# Nanobody variants against 2-succinyl-6-hydroxy-2,4-cyclohexadiene-1-carboxylate synthase

Target: MTAPLSVSHHPGAGRPVVFLHGLASRGRLDWPESEWEAVLGGRPRVVIDLPAHGDSIALGTATTSAVIDAIAASIRAAVGEQEVDLVGYSLGARLAWDVACRPDLAVRRLVLGGLSAGEPFSFVDLPAARASLADGSAPDDPLTGTILGMVSMPGNRPADLLDLIEGLAAEPFVADRSGPSVPVLLIGGVDDGMAAGIDDLAALLADARTRRVPGDHLAALHAPEFRTAVWEFLAD

Starting nanobody, numbered sequentially: QLQLVESGGGLVQAGGSMRLSCAASRNIHEMAMGWHRQAPGKQRELVAKIFIEFLNYADSVKGRFTISRDNTKNTVYLQMNSLKVEDTAVYYCAAASSPRGWDYWGQGTQVTVSS

All structures and binding effects here are computed, so experiments could give different answers.

## Asparagine 27 to tyrosine, phenylalanine 51 to isoleucine

Problem: What happens when the binder gains a ring in CDR1 and loses one in CDR2?

Solution: Predicted affinity holds about level, and the start remains the parent. Tyr27 rests against target Asp200, which Asn27 only grazes. Ile51 keeps target Phe123 but loses Pro120 and Leu143. Gain and loss may cancel.

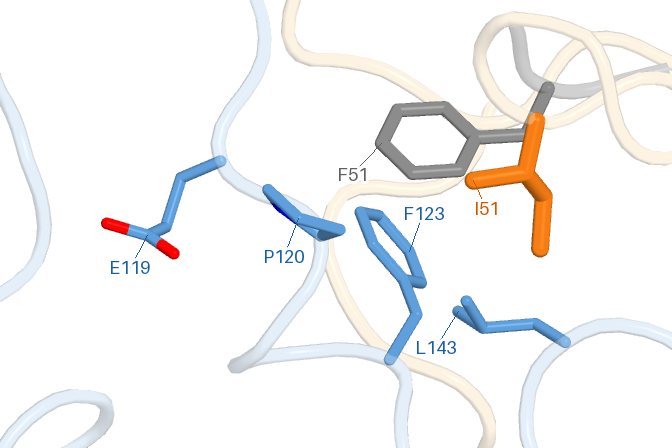
Phenylalanine 51 to isoleucine (old side chain gray, new orange), with target Pro120, Phe123 and Leu143 in blue. These views use one predicted model apiece and draw its polar contacts as dashes; the discussion ignores those that don't recur across predictions.

## Asparagine 56 to aspartate, serine 98 to glycine

Problem: Does a negative charge in CDR2 help alongside a more flexible CDR3?

Solution: Predicted affinity falls. In the parent, Asn56 lies against target Pro142 and Ser98 brushes target Phe123. The mutant cannot be placed reliably, leaving the cause open.

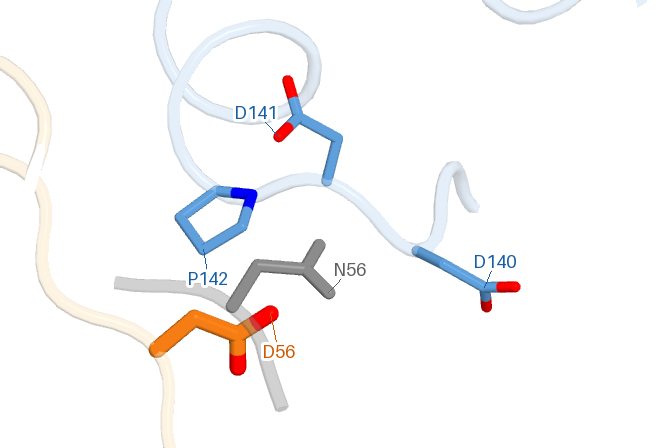
Asparagine 56 to aspartate, with target Asp140, Asp141 and Pro142.

## Serine 98 to glycine, proline 99 to tryptophan

Problem: How does CDR3 fare with the smallest and largest residues side by side?

Solution: The calculation disfavors the pair. Binder Pro99 sits against target Ser122 and Phe123, while the mutant's placement is uncertain. A looser backbone or added bulk could be responsible.

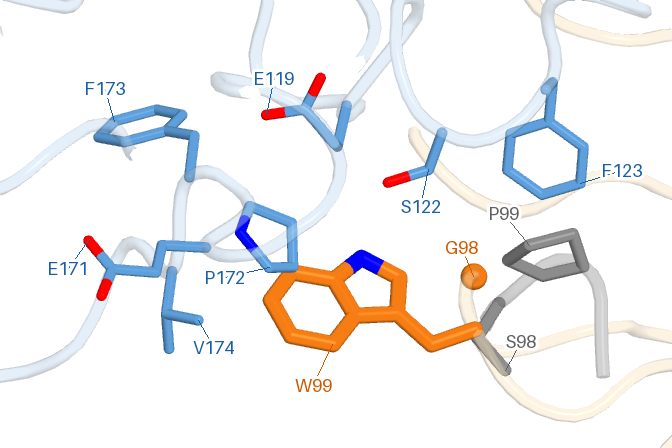
Serine 98 to glycine and proline 99 to tryptophan, overlaid on the parent's pose beside target Ser122 and Phe123.

## Methionine 33 to isoleucine, serine 97 to lysine

Problem: What do a branched CDR1 residue and a positive charge in CDR3 bring?

Solution: Predicted affinity rises, and this mutant becomes the parent. Binder position 33 has no lasting target contact either way, and Lys97, like serine, only skims target Phe123. The contacts do not explain the gain.

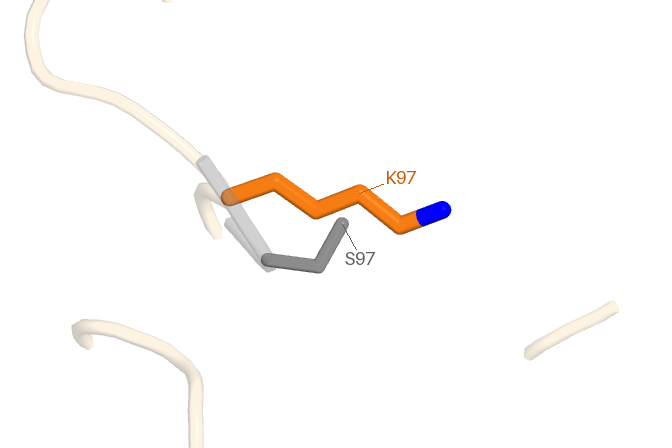
Serine 97 to lysine, with no target residue near enough to show.

## Isoleucine 52 to tryptophan, phenylalanine 54 to leucine

Problem: Can CDR2 carry an aromatic ring at 52 instead of 54?

Solution: The predicted effect is strongly negative. The parent's Ile52 meets target Met194, and its Phe54 covers target Pro142, Leu143 and Thr146. The mutant has no dependable bound model, but either change could spoil the fit to this largely nonpolar surface.

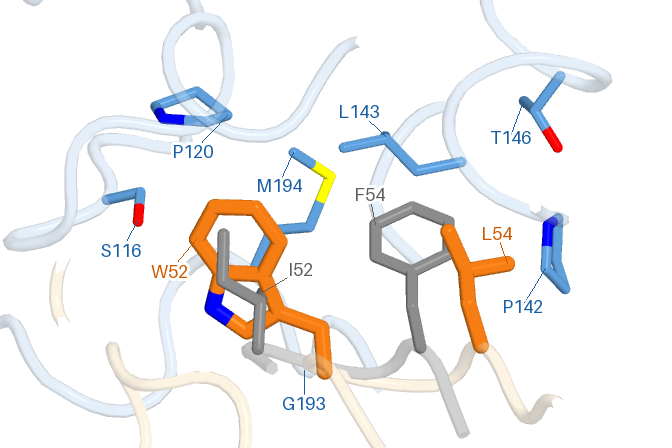
Isoleucine 52 to tryptophan and phenylalanine 54 to leucine, with target Pro142, Leu143 and Met194.

## Isoleucine 52 to tryptophan, glutamate 53 to methionine

Problem: What if that tryptophan comes with an uncharged CDR2 neighbor?

Solution: Predicted affinity falls sharply. Replacing binder Glu53 removes a like charge near target Asp192, which should ease repulsion, yet no clear binding arrangement emerges. Tryptophan's bulk is a suspect, though it is never tested alone.

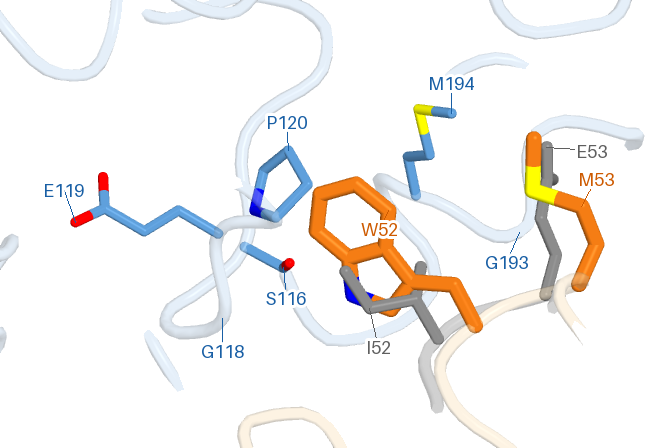
Isoleucine 52 to tryptophan and glutamate 53 to methionine, with target Gly193 and Met194.

## Isoleucine 52 to threonine, leucine 55 to tryptophan

Problem: Does CDR2 suit a small polar residue at 52 and a large ring at 55?

Solution: The calculation strongly disfavors this mutant and leaves its position unresolved. Threonine offers target Met194 less nonpolar surface, while tryptophan enlarges a residue that hardly reaches target Pro142. Either could contribute.

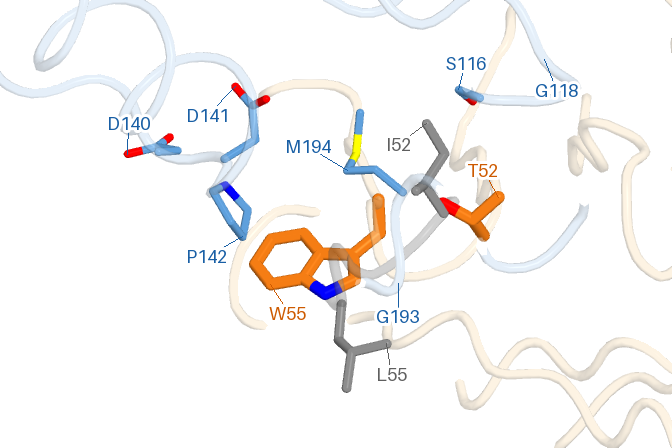
Isoleucine 52 to threonine and leucine 55 to tryptophan, with target Pro142 and Met194.

## Leucine 55 to glutamate, proline 99 to leucine

Problem: What follows from another acid in CDR2 and a leucine in CDR3?

Solution: Predicted affinity drops steeply, and the new contacts are unclear. Glutamate may bring charge near the acidic residues preceding target Pro142. Leucine may fit target Ser122 and Phe123 less well than compact proline.

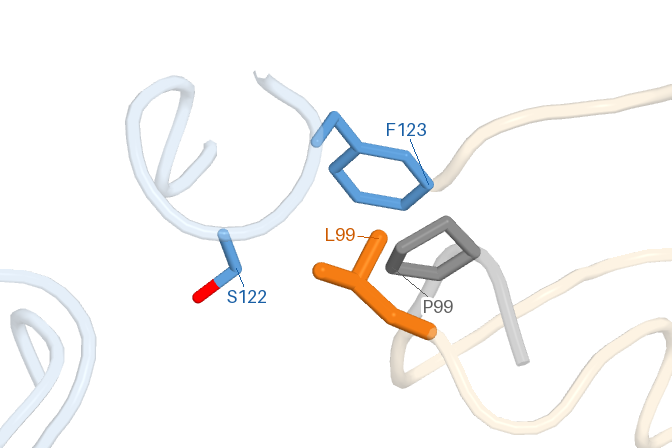
Proline 99 to leucine, overlaid on the parent's pose beside target Ser122 and Phe123.

## Proline 99 to asparagine

Problem: How does a small polar amide fare at this CDR3 position?

Solution: The predicted effect is positive, and the change is carried forward. Asn99 keeps the packing against target Phe123 and adds hydrogen bonds, backbone to backbone with target Ser122 and also to the backbone of target Val124. Binder Ser98 now settles against target Ser122. Unlike proline, asparagine can donate hydrogen bonds from both backbone and side chain, which probably suits this accessible stretch of target backbone.

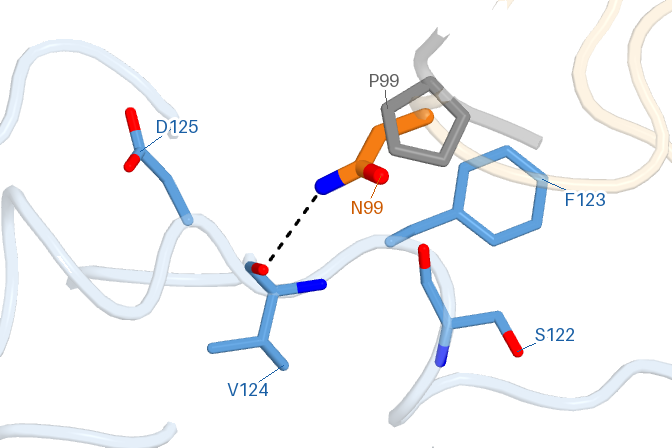
Proline 99 to asparagine, with target Ser122, Phe123 and Val124.

## Phenylalanine 51 to tryptophan, lysine 97 to serine

Problem: What if a CDR2 ring grows while CDR3 regains its serine?

Solution: Predicted affinity falls a long way, with no trustworthy placement. Tryptophan may crowd the space Phe51 occupies against target Pro120, Phe123 and Leu143. Removing Lys97 also undoes half of a favored pair, so the blame cannot be assigned.

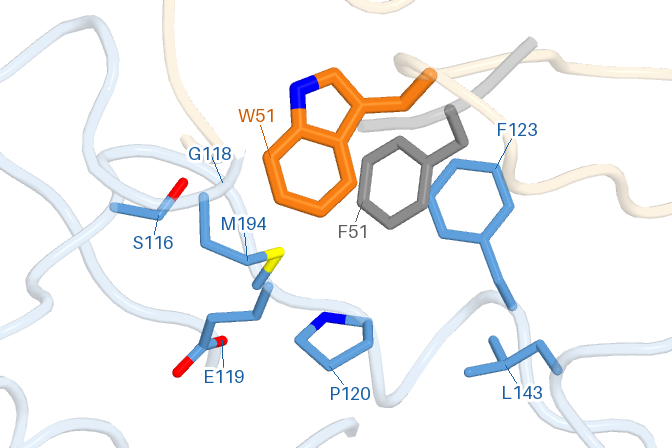
Phenylalanine 51 to tryptophan, with target Pro120, Phe123 and Leu143.

## Phenylalanine 54 to methionine

Problem: Can a flexible nonpolar chain replace this CDR2 ring?

Solution: This change alone has a large negative predicted effect. Methionine's contacts cannot be established, but the result suggests that target Pro142, Leu143 and Thr146 prefer a broad, rigid ring. Being hydrophobic appears insufficient.

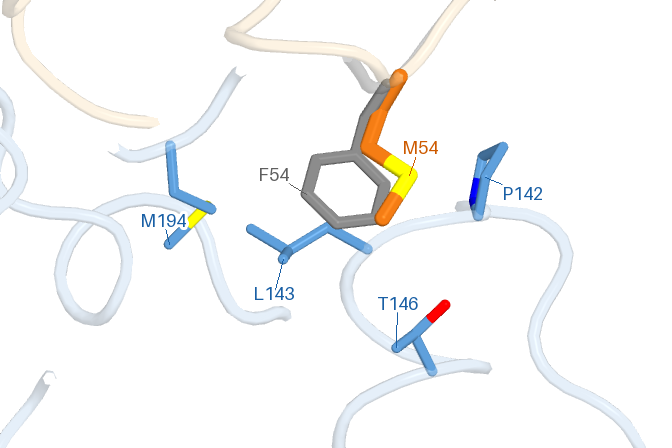
Phenylalanine 54 to methionine, with target Pro142, Leu143 and Thr146.

## Glutamate 30 to tyrosine

Problem: What does trading an acid for a ring do in CDR1?

Solution: The trade is disfavored by the calculation. Glu30 lightly contacts target Ala117, Gly118 and Phe123, whereas Tyr30 presses against Ala117. Binder Asn27 gains a hydrogen bond to target Asp200, but binder His29 loses its packing there, which may outweigh the gains.

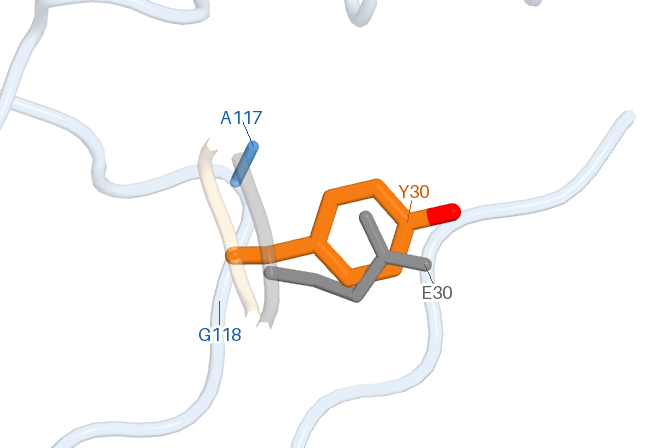
Glutamate 30 to tyrosine, with target Ala117 and Gly118.

## Alanine 32 to arginine, phenylalanine 54 to leucine

Problem: How does a long, charged CDR1 residue combine with leucine in CDR2?

Solution: Predicted affinity falls greatly, and the bound geometry is uncertain. Arginine may not fit where little Ala32 meets target Phe123. Leucine again removes the ring facing target Pro142, Leu143 and Thr146.

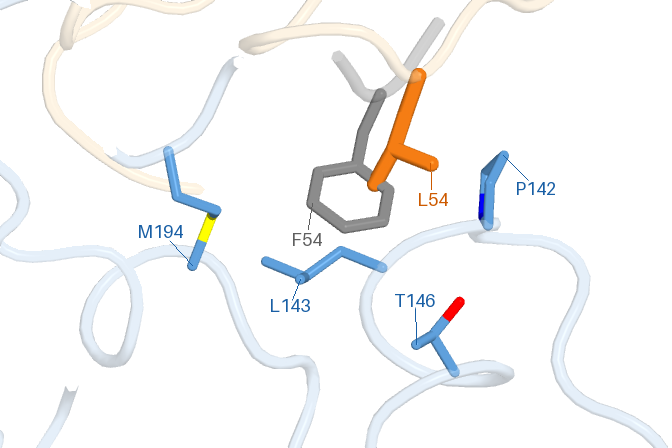
Phenylalanine 54 to leucine, with target Pro142, Leu143 and Thr146.

## Lysine 97 to threonine, asparagine 99 to valine

Problem: Do short, branched side chains suit CDR3?

Solution: The pair is heavily disfavored by the calculation and yields no reliable complex. Valine's side chain cannot hydrogen-bond to the backbone of target Val124, a plausible cost. Losing Lys97, which skims target Ser122 and Phe123, may also matter.

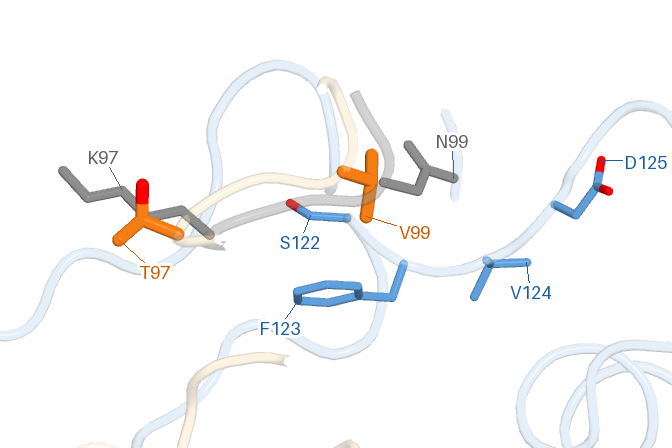
Lysine 97 to threonine and asparagine 99 to valine, overlaid on the parent's pose beside target Ser122, Phe123 and Val124.

## Methionine 31 to phenylalanine, glutamate 53 to aspartate

Problem: What comes of a ring in CDR1 and a shorter acid in CDR2?

Solution: Predicted affinity rises, and both changes are kept. Neither residue at binder position 31 steadily contacts the target. Glu53 grazes target Gly193 and Met194, and Asp53 only Gly193, while binder Ile52 gains packing against that glycine. CDR2 may sit more snugly, though neither change can be credited alone.

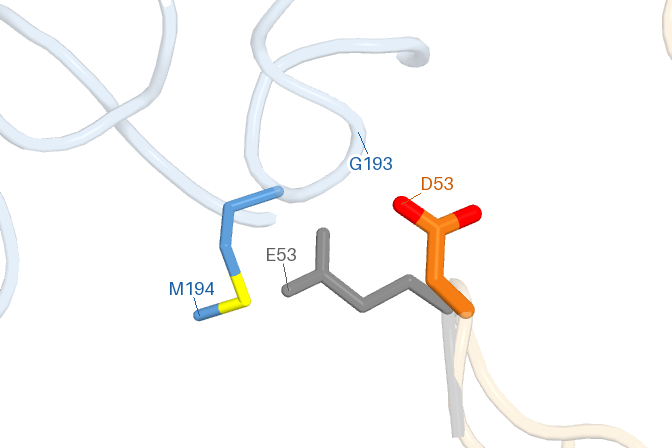
Glutamate 53 to aspartate, with target Gly193 and Met194.

## What this target wants from a binder

The best design carries Phe31, Ile33, Asp53, Lys97 and Asn99. Its predicted affinity is far above the start's, and its interface is modelled with confidence.

Final sequence: QLQLVESGGGLVQAGGSMRLSCAASRNIHEFAIGWHRQAPGKQRELVAKIFIDFLNYADSVKGRFTISRDNTKNTVYLQMNSLKVEDTAVYYCAAAKSNRGWDYWGQGTQVTVSS

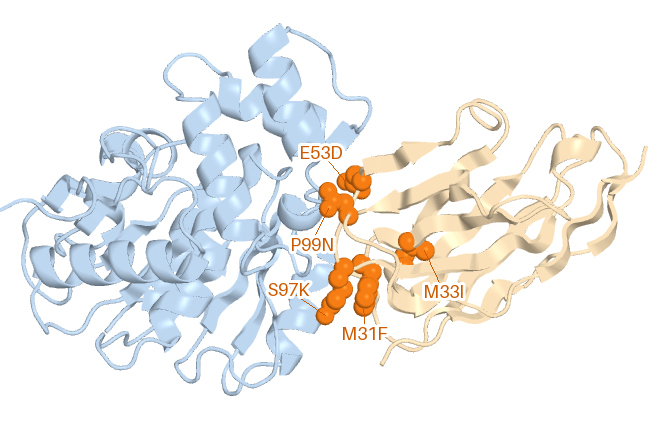
The final complex, with the target pale blue, the binder pale orange and side chains differing from the start as orange spheres.

The predictions favor a nonpolar CDR2 core: Phe51 against target Pro120, Phe123 and Leu143, Ile52 against target Gly193 and Met194, and Phe54 against target Pro142, Leu143 and Thr146. Around it, small Ala32 meets target Phe123, while His29 and Asn56 hydrogen-bond to target Asp200 and Asp141, respectively.

Single changes give the firmest support to a ring at binder position 54, glutamate over tyrosine at 30, and asparagine at 99, where it bonds to the target backbone. Paired changes argue more tentatively against tryptophan at 51, tryptophan or threonine at 52, arginine at 32, and tryptophan, leucine or valine at 99.